# Side-chain substitutions in a minibinder against a fungal histone deacetylase interacting domain

The site is a largely helical surface where aromatic and aliphatic side chains lie among lysines, arginines and an aspartate. A binder must cover the nonpolar groups without stranding charges away from water. The target is a histone deacetylase interacting domain-containing protein from Agaricaceae, and the binder is a three-helix minibinder of 63 residues. All structures and outcomes here come from prediction, and real binding may differ.

Target sequence: MLMNAPHPSNTLTAADPIKRAYEYLNQVRAQLLNNREVYDRFLEVMGRFKEQSLERLEVMERVAELFAGHHQLLSGFNQFLPKGYRLEPSDDPSHLNHVVIITPEGRRESQN

Starting binder: MNKFEDTFFIAFTIFYLFFPYEKKGKFSEEAFEAFLDELSEEEVDEEEALEKFEEFLEELEEQ

Modelled complex:
Amino acid sequence: MLMNAPHPSNTLTAADPIKRAYEYLNQVRAQLLNNREVYDRFLEVMGRFKEQSLERLEVMERVAELFAGHHQLLSGFNQFLPKGYRLEPSDDPSHLNHVVIITPEGRRESQN
Amino acid sequence: MNKFEDTFFIAFTIFYLFFPYEKKGKFSEEAFEAFLDELSEEEVDEEEALEKFEEFLEELEEQ
């Protein structure tokens, strides 16, 4: 007799966010092997956020600057953002290396 | 506690805690996978999971 639940159980646990964060960090490290300064600055931003010297939006702005032109890293960062927050590459042909910052309050484009 | 509402905080906490050990070369992927397996068998919230991960990293440092 199968379980009483009408659909398959969700296997998401508290370990899943830890594993996803580790895998993303490995991706960042691998893709920035030739850009170690950018990688080190990314980790510095994370440390400042943990120490509460940066707010969520400020982190997003700095990550948008650091990962401009690294579309896979931008896409992967979105998995850690709460609903309504997202980083996207610009669709504007004259600003293809700009990043659009999306919040529940609206959209704006990185000025770098 | 809502374990899915602030993935951003959890991810950044993990990156911050994880970074010093990764740079020191003391990290073991085998030990980490075992830690994840044990954690997945427990019904803990995300805050408790982060505390356990911090303890895991401290134990690696003592090796």

Each variant is built on and compared with the template, the best design so far. Substitutions are always in the binder, and target residues are labelled as such.

## Variant 1

F9→A/E46→D scores level with the starting design, which remains the template. Alanine in helix 1 gives up most of the packing of F9 against target F49, suggesting that this contact is dispensable. Either acid at position 46, in helix 3, only grazes target A14 and P17.

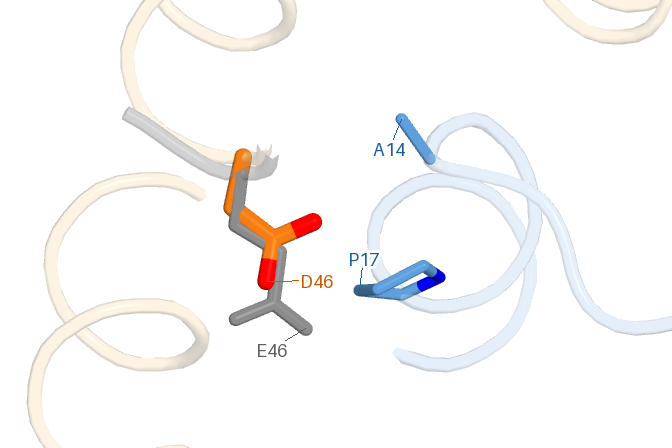
Binder E46→D beside target A14 and P17; in the close-ups, old side chains are gray, new ones orange and target residues blue. Each close-up shows one of several predicted models, with close polar atoms joined by dashes; the description keeps to bonds found in a majority of the models.

## Variant 2

E5→L/F18→I/F19→M/E22→Q is expected to be a stronger binder and becomes the template. In helix 1, I18 still meets target Y22 and L25, and M19 still meets target L43, so neither contact needs a ring. Q22 trades a salt bridge with target R29 for a hydrogen bond to target N26, while position 5 makes no lasting contact. Slimmer side chains may fit better, but no substitution is tested alone.

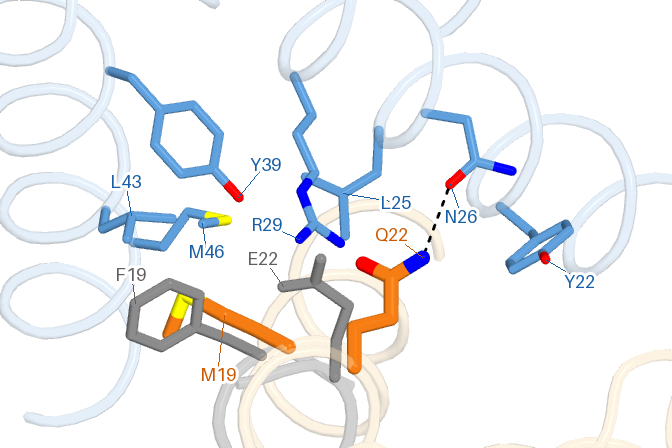
Binder F19→M/E22→Q near target N26, R29 and L43.

## Variant 3

With A11→H/F15→A/E46→F, the modelled interface deteriorates, and the template stands. No reliable bound arrangement emerges. In the template, F15 lies among target A21, Y24, L25, M46 and F80, a hollow that alanine probably underfills. Histidine may also crowd target F80, which A11 touches.

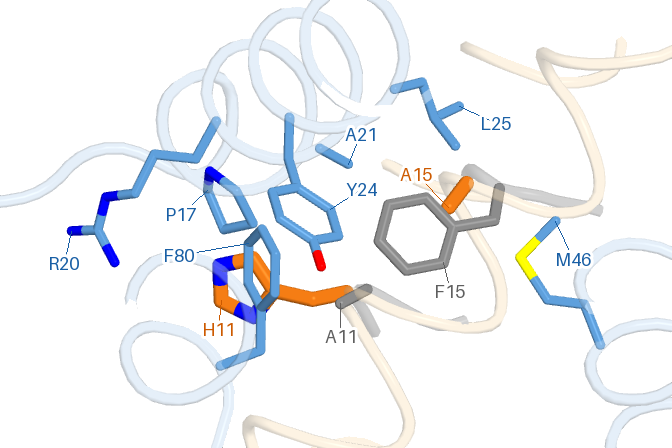
Binder F15→A/A11→H near target L25, M46 and F80.

## Variant 4

F12→V/S40→A scores above the template and replaces it. V12 keeps target M46 and F49 but no longer reaches target V59 and F77; binder F15 now contacts the latter. A40, in helix 2, settles against target T13. The smaller valine may let helix 1 reseat, though either substitution could be responsible.

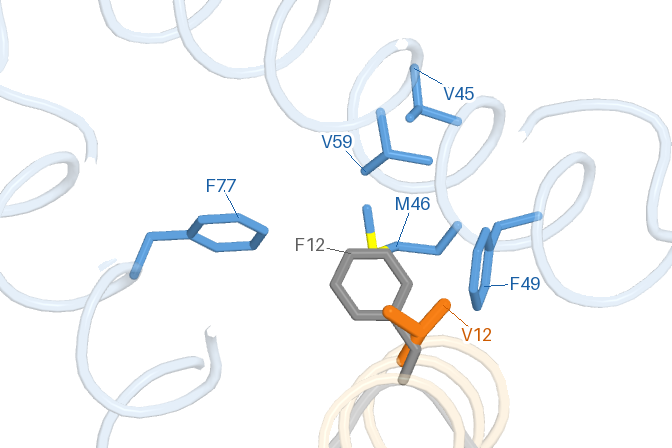
Binder F12→V among target M46, F49, V59 and F77.

## Variant 5

K23→V/L36→A leaves predicted binding about the same and is not kept. V23 retains contact with target Y39 but cannot form the lysine's salt bridge to target D40. A36, in helix 2, holds target K19 while releasing target A15 and I18. Neither loss appears decisive.

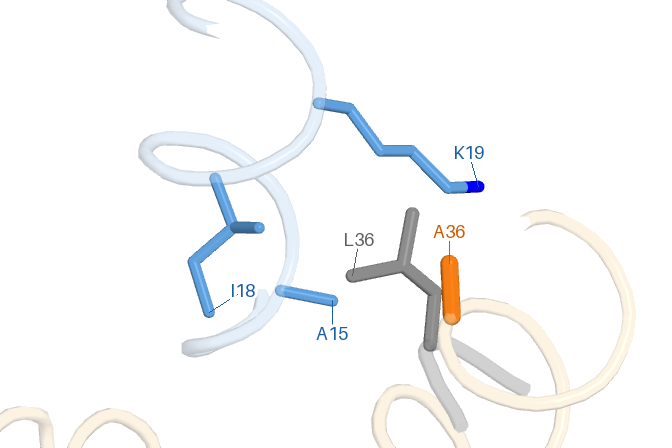
Binder L36→A beside target A15, I18 and K19.

## Variant 6

The modelled interface improves with I14→T/V44→I/E46→D, which is carried forward. T14 keeps target A21 but withdraws from target P17 and I18, and binder I10 picks up the proline. Binder T7 and F8 gain contact with target F80, while positions 44 and 46 just brush target A14. E46→D was part of a neutral variant earlier, so the other two substitutions are likelier contributors.

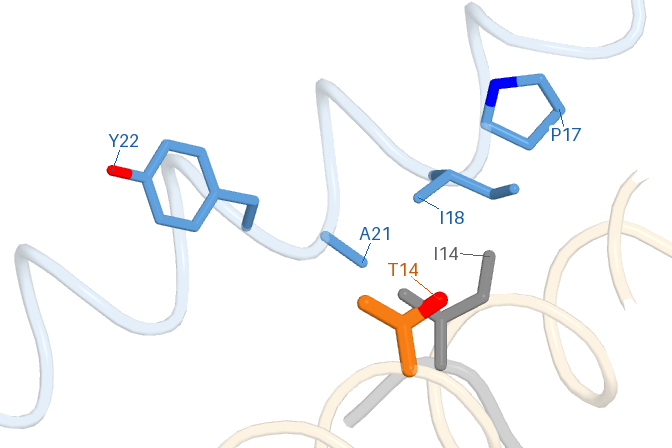
Binder I14→T near target P17, I18 and A21.

## Variant 7

F8→A/I18→E/F27→M/F53→Y is expected to be a much weaker binder and is discarded. The model cannot place it with confidence. Alanine removes a ring surrounded by target F49, R56, V59, F77, F80 and L81, and glutamate brings charge to a position facing target Y22 and L25. Either could be costly, as could altering the rings on target Y22 (binder F27) and target I18 (binder F53).

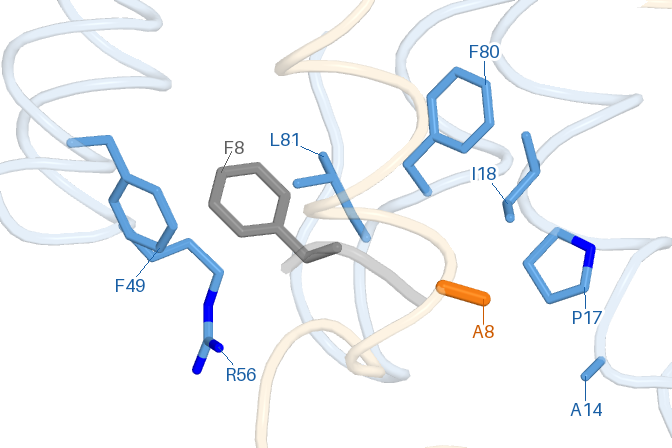
Binder F8→A, laid onto the template's pose, with target F49, R56, F80 and L81.

## Variant 8

P20→A/L36→E/D46→P/F53→L scores on a par with the template, which is retained. A20 and L53 loosen their contacts with target L43 and I18, respectively, and P46 stays marginal. E36 touches target K19 without a salt bridge and loses target I18, which binder T14 now meets. That may compensate.

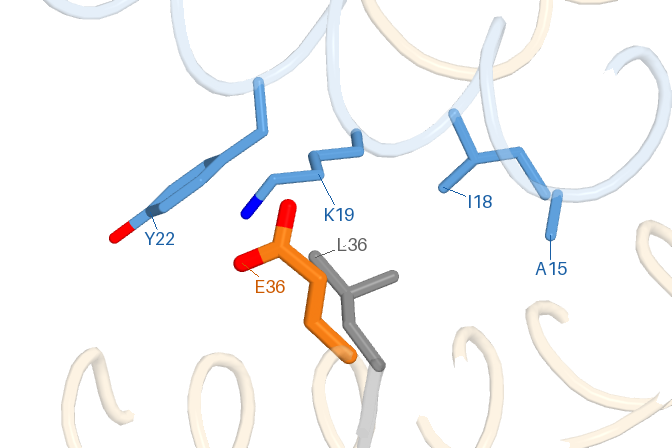
Binder L36→E beside target I18 and K19.

## Variant 9

The modelled interface deteriorates sharply with F32→Y/L39→A, so neither helix 2 substitution is kept. Y32 stays on target Y22 and adds packing and a backbone hydrogen bond with target I18. However, A39 loses target A15, and binder E33 loses its hydrogen bond to target Y22. The shortened side chain at 39 is a plausible cost, although its effect is not isolated.

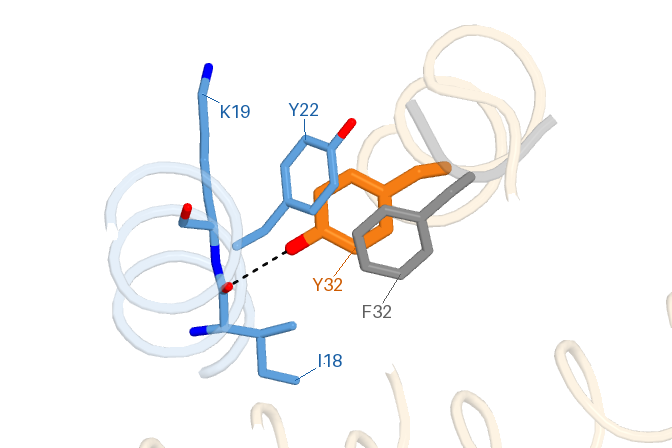
Binder F32→Y near target I18, K19 and Y22.

## Variant 10

T14→Q/A49→M scores far below the template and is dropped. Both longer side chains reach further: Q14 adds target P17 and I18, and M49, in helix 3, adds target I18 to its contact with target A14. Meanwhile, binder T7 and F8 leave target F80, and binder I10 leaves target P17. Crowding or a partly buried amide could be responsible, but the contacts do not settle it.

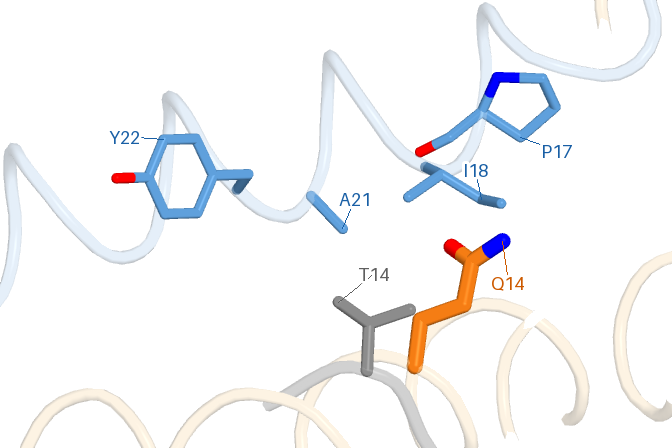
Binder T14→Q against target P17, I18 and A21.

## Variant 11

T14→V/E29→S/F53→E is expected to be a far weaker binder, leaving the template in place. Its bound position is too uncertain to describe. Serine cannot keep the salt bridge from binder E29 to target R29, and glutamate replaces a ring on target I18 with a charge. The latter seems more disruptive than valine, which resembles threonine in shape.

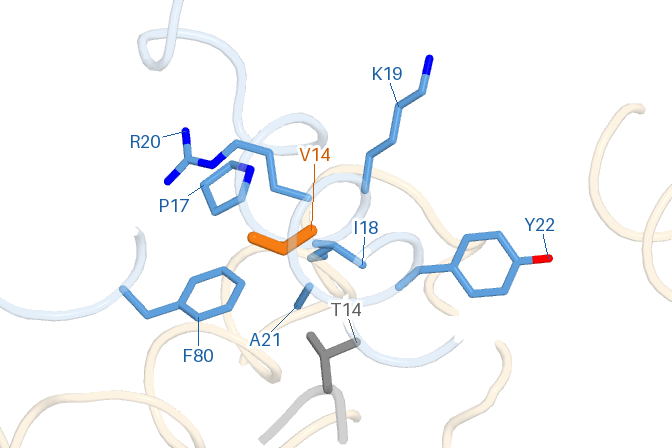
Binder T14→V, laid onto the template's pose, near target P17, I18 and A21.

## Variant 12

I10→L/E54→W scores below the template and is set aside. L10 meets target P17 just as isoleucine does, and neither residue at 54 engages the target consistently. The contacts leave the decline unexplained.

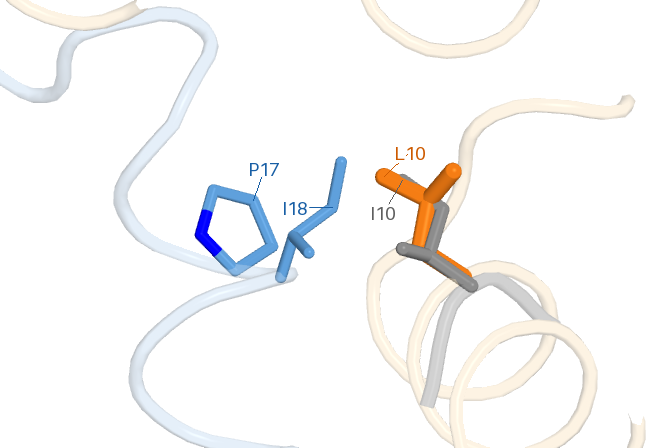
Binder I10→L beside target P17 and I18.

## Variant 13

With D6→Q/Y16→N/F53→L, the modelled interface deteriorates, and the template is unchanged. Y16 lies across target M46, G47 and K50, whereas N16 packs only against the lysine and hydrogen-bonds to the methionine backbone. Position 6 still skims target R56, and L53 loosens on target I18. Since F53→L was tolerated in variant 8, losing the broad tyrosine ring is the likelier cost.

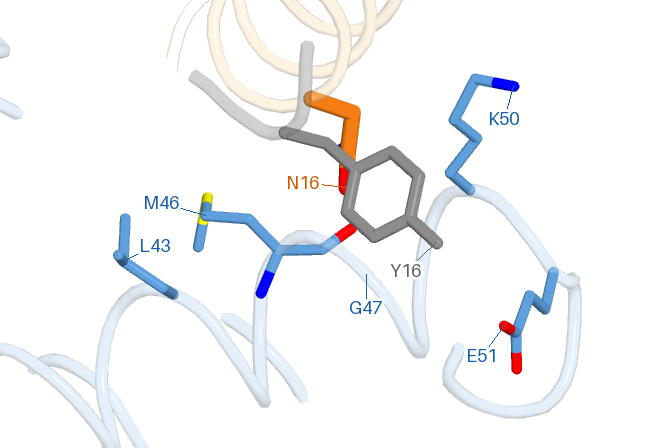
Binder Y16→N near target M46, G47 and K50.

## Variant 14

T14→I/Q22→F/F32→Y/E33→R makes little difference to predicted binding and is not adopted. I14 regains target P17 and I18, and F22 spreads over target Y22, L25, N26 and R29. Hydrogen bonds from binder Q22 to target Y39 and from binder E33 to target Y22 disappear, so gains and losses may cancel. Y32 stays on target Y22 and is evidently tolerable in this combination.

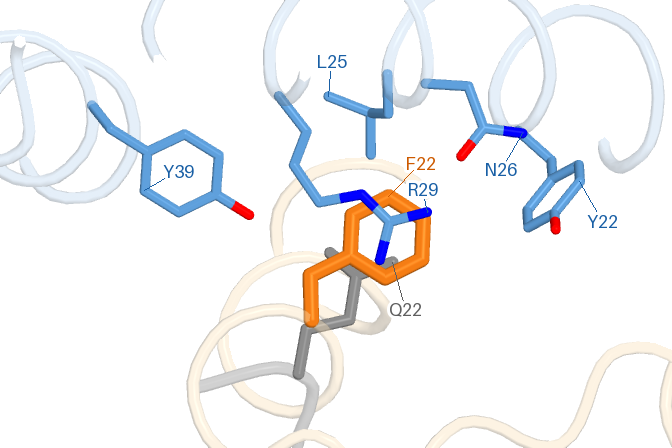
Binder Q22→F among target Y22, L25, N26 and R29.

## Variant 15

K23→R/F32→L/D46→E is expected to be a weaker binder and is not carried forward. R23 preserves the salt bridge to target D40 but approaches target R36, where like charges may repel. L32 covers target Y22 with a smaller side chain, another possible cost. E46 sits closer against target A14.

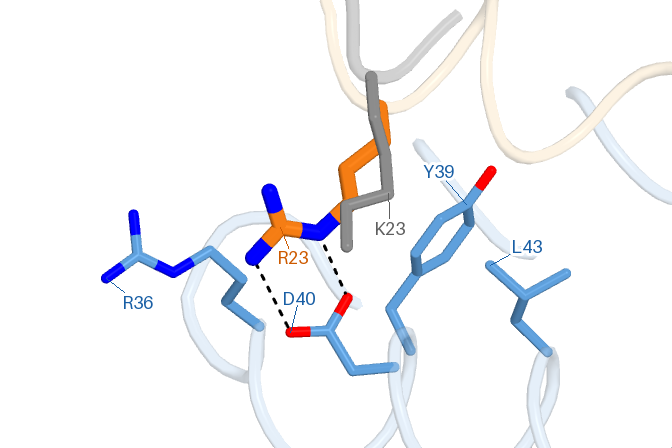
Binder K23→R near target R36, Y39 and D40.

## Variant 16

F9→A/F27→H/F32→D scores well below the template, which stays. No dependable complex is predicted. F9→A was tolerated in variant 1, which points toward the other two substitutions. Both replace phenylalanines on target Y22 with polar groups, probably undoing a nonpolar cluster.

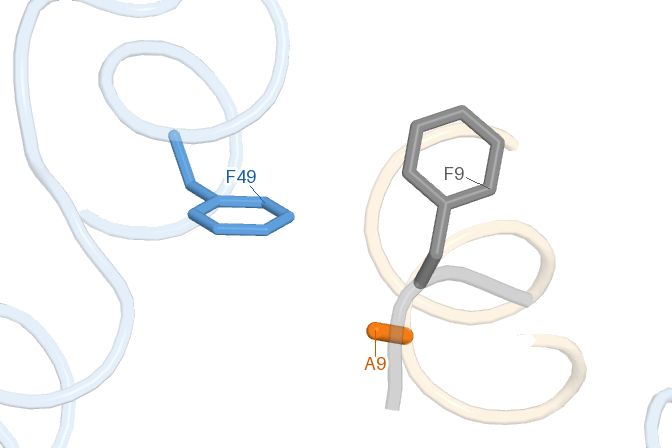
Binder F9→A, laid onto the template's pose, beside target F49.

## Variant 17

The modelled interface deteriorates markedly with F32→Y/E33→Q/F53→W, and the variant is dropped. Y32 and W53 still meet target Y22 and I18, respectively. Q33 loses the hydrogen bond to target Y22, and binder E29 takes it over while giving up target R29. Binder L36 leaves target I18, perhaps displaced by the bulkier tryptophan.

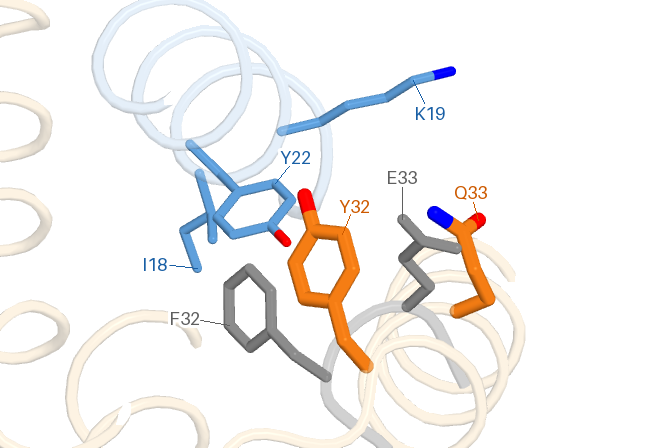
Binder F32→Y/E33→Q near target I18, K19 and Y22.

## Variant 18

T13→H/F15→L/P20→K is expected to be a much stronger binder and becomes the template. H13 packs against target K50, where threonine had no stable contact. L15 keeps target A21, L25, M46 and F80 while releasing target Y24 and F42, and K20 only grazes target L43. Binder F8 exchanges target F80 for P82. Leucine may fit the hollow more easily, and removing proline may regularize helix 1, but their shares are unresolved.

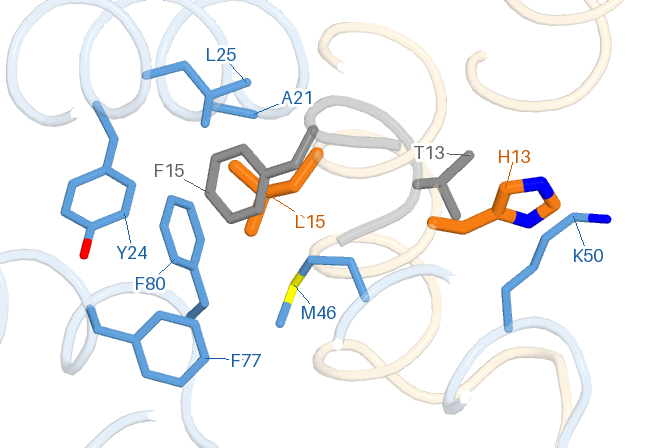
Binder F15→L/T13→H near target L25, M46, K50 and F80.

## Variant 19

L39→V/E62→K scores about even with the template and is not kept. V39 preserves contact with target A14 and A15, so a shorter branched side chain seems sufficient. Binder I44 loses target A14, and position 62 makes no persistent contact.

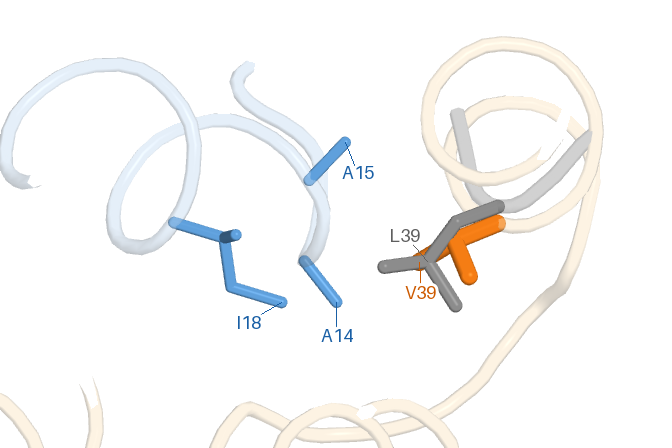
Binder L39→V beside target A14 and A15.

## The resulting design

Variant 18 is the best design overall and also carries the substitutions of variants 2, 4 and 6. It scores far above the starting binder, with a confidently modelled interface.

Final binder: MNKFLDTFFIAVHTLYLIMKYQKKGKFSEEAFEAFLDELAEEEIDDEEALEKFEEFLEELEEQ

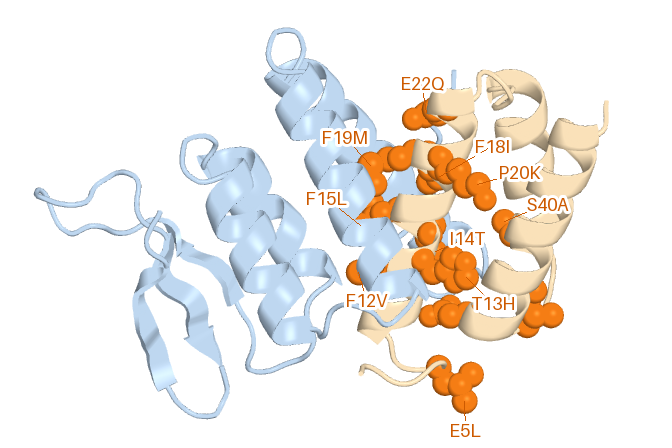
The final complex, with the target pale blue, the binder pale orange and side chains that differ from the start as orange spheres.

## What the predictions favor

Helix 1 of the binder carries most of the interface. The predictions favor a large ring at position 8, among target F49, V59, F77 and L81, and another at 16, across target M46, G47 and K50. Medium aliphatic side chains suit the central surface: V12, L15, I18 and M19 all replace phenylalanines and together cover target A21, Y22, L25, L43, M46 and F49. The best design also has histidine at 13 against target K50, a compact threonine at 14, and lysine rather than proline at 20.

A second patch favors binder F27 and F32 on target Y22, a nonpolar residue at 53 on target I18, and leucine or valine at 39 on target A14 and A15. Binder positions 9, 36 and 46 appear more permissive.

The changes to avoid are alanine at 8, 15 or 39, acids at 18, 32 or 53, and arginine at 23 near target R36. Extra contacts or hydrogen bonds do not guarantee a better prediction. Because every variant combines substitutions, these preferences remain inferences.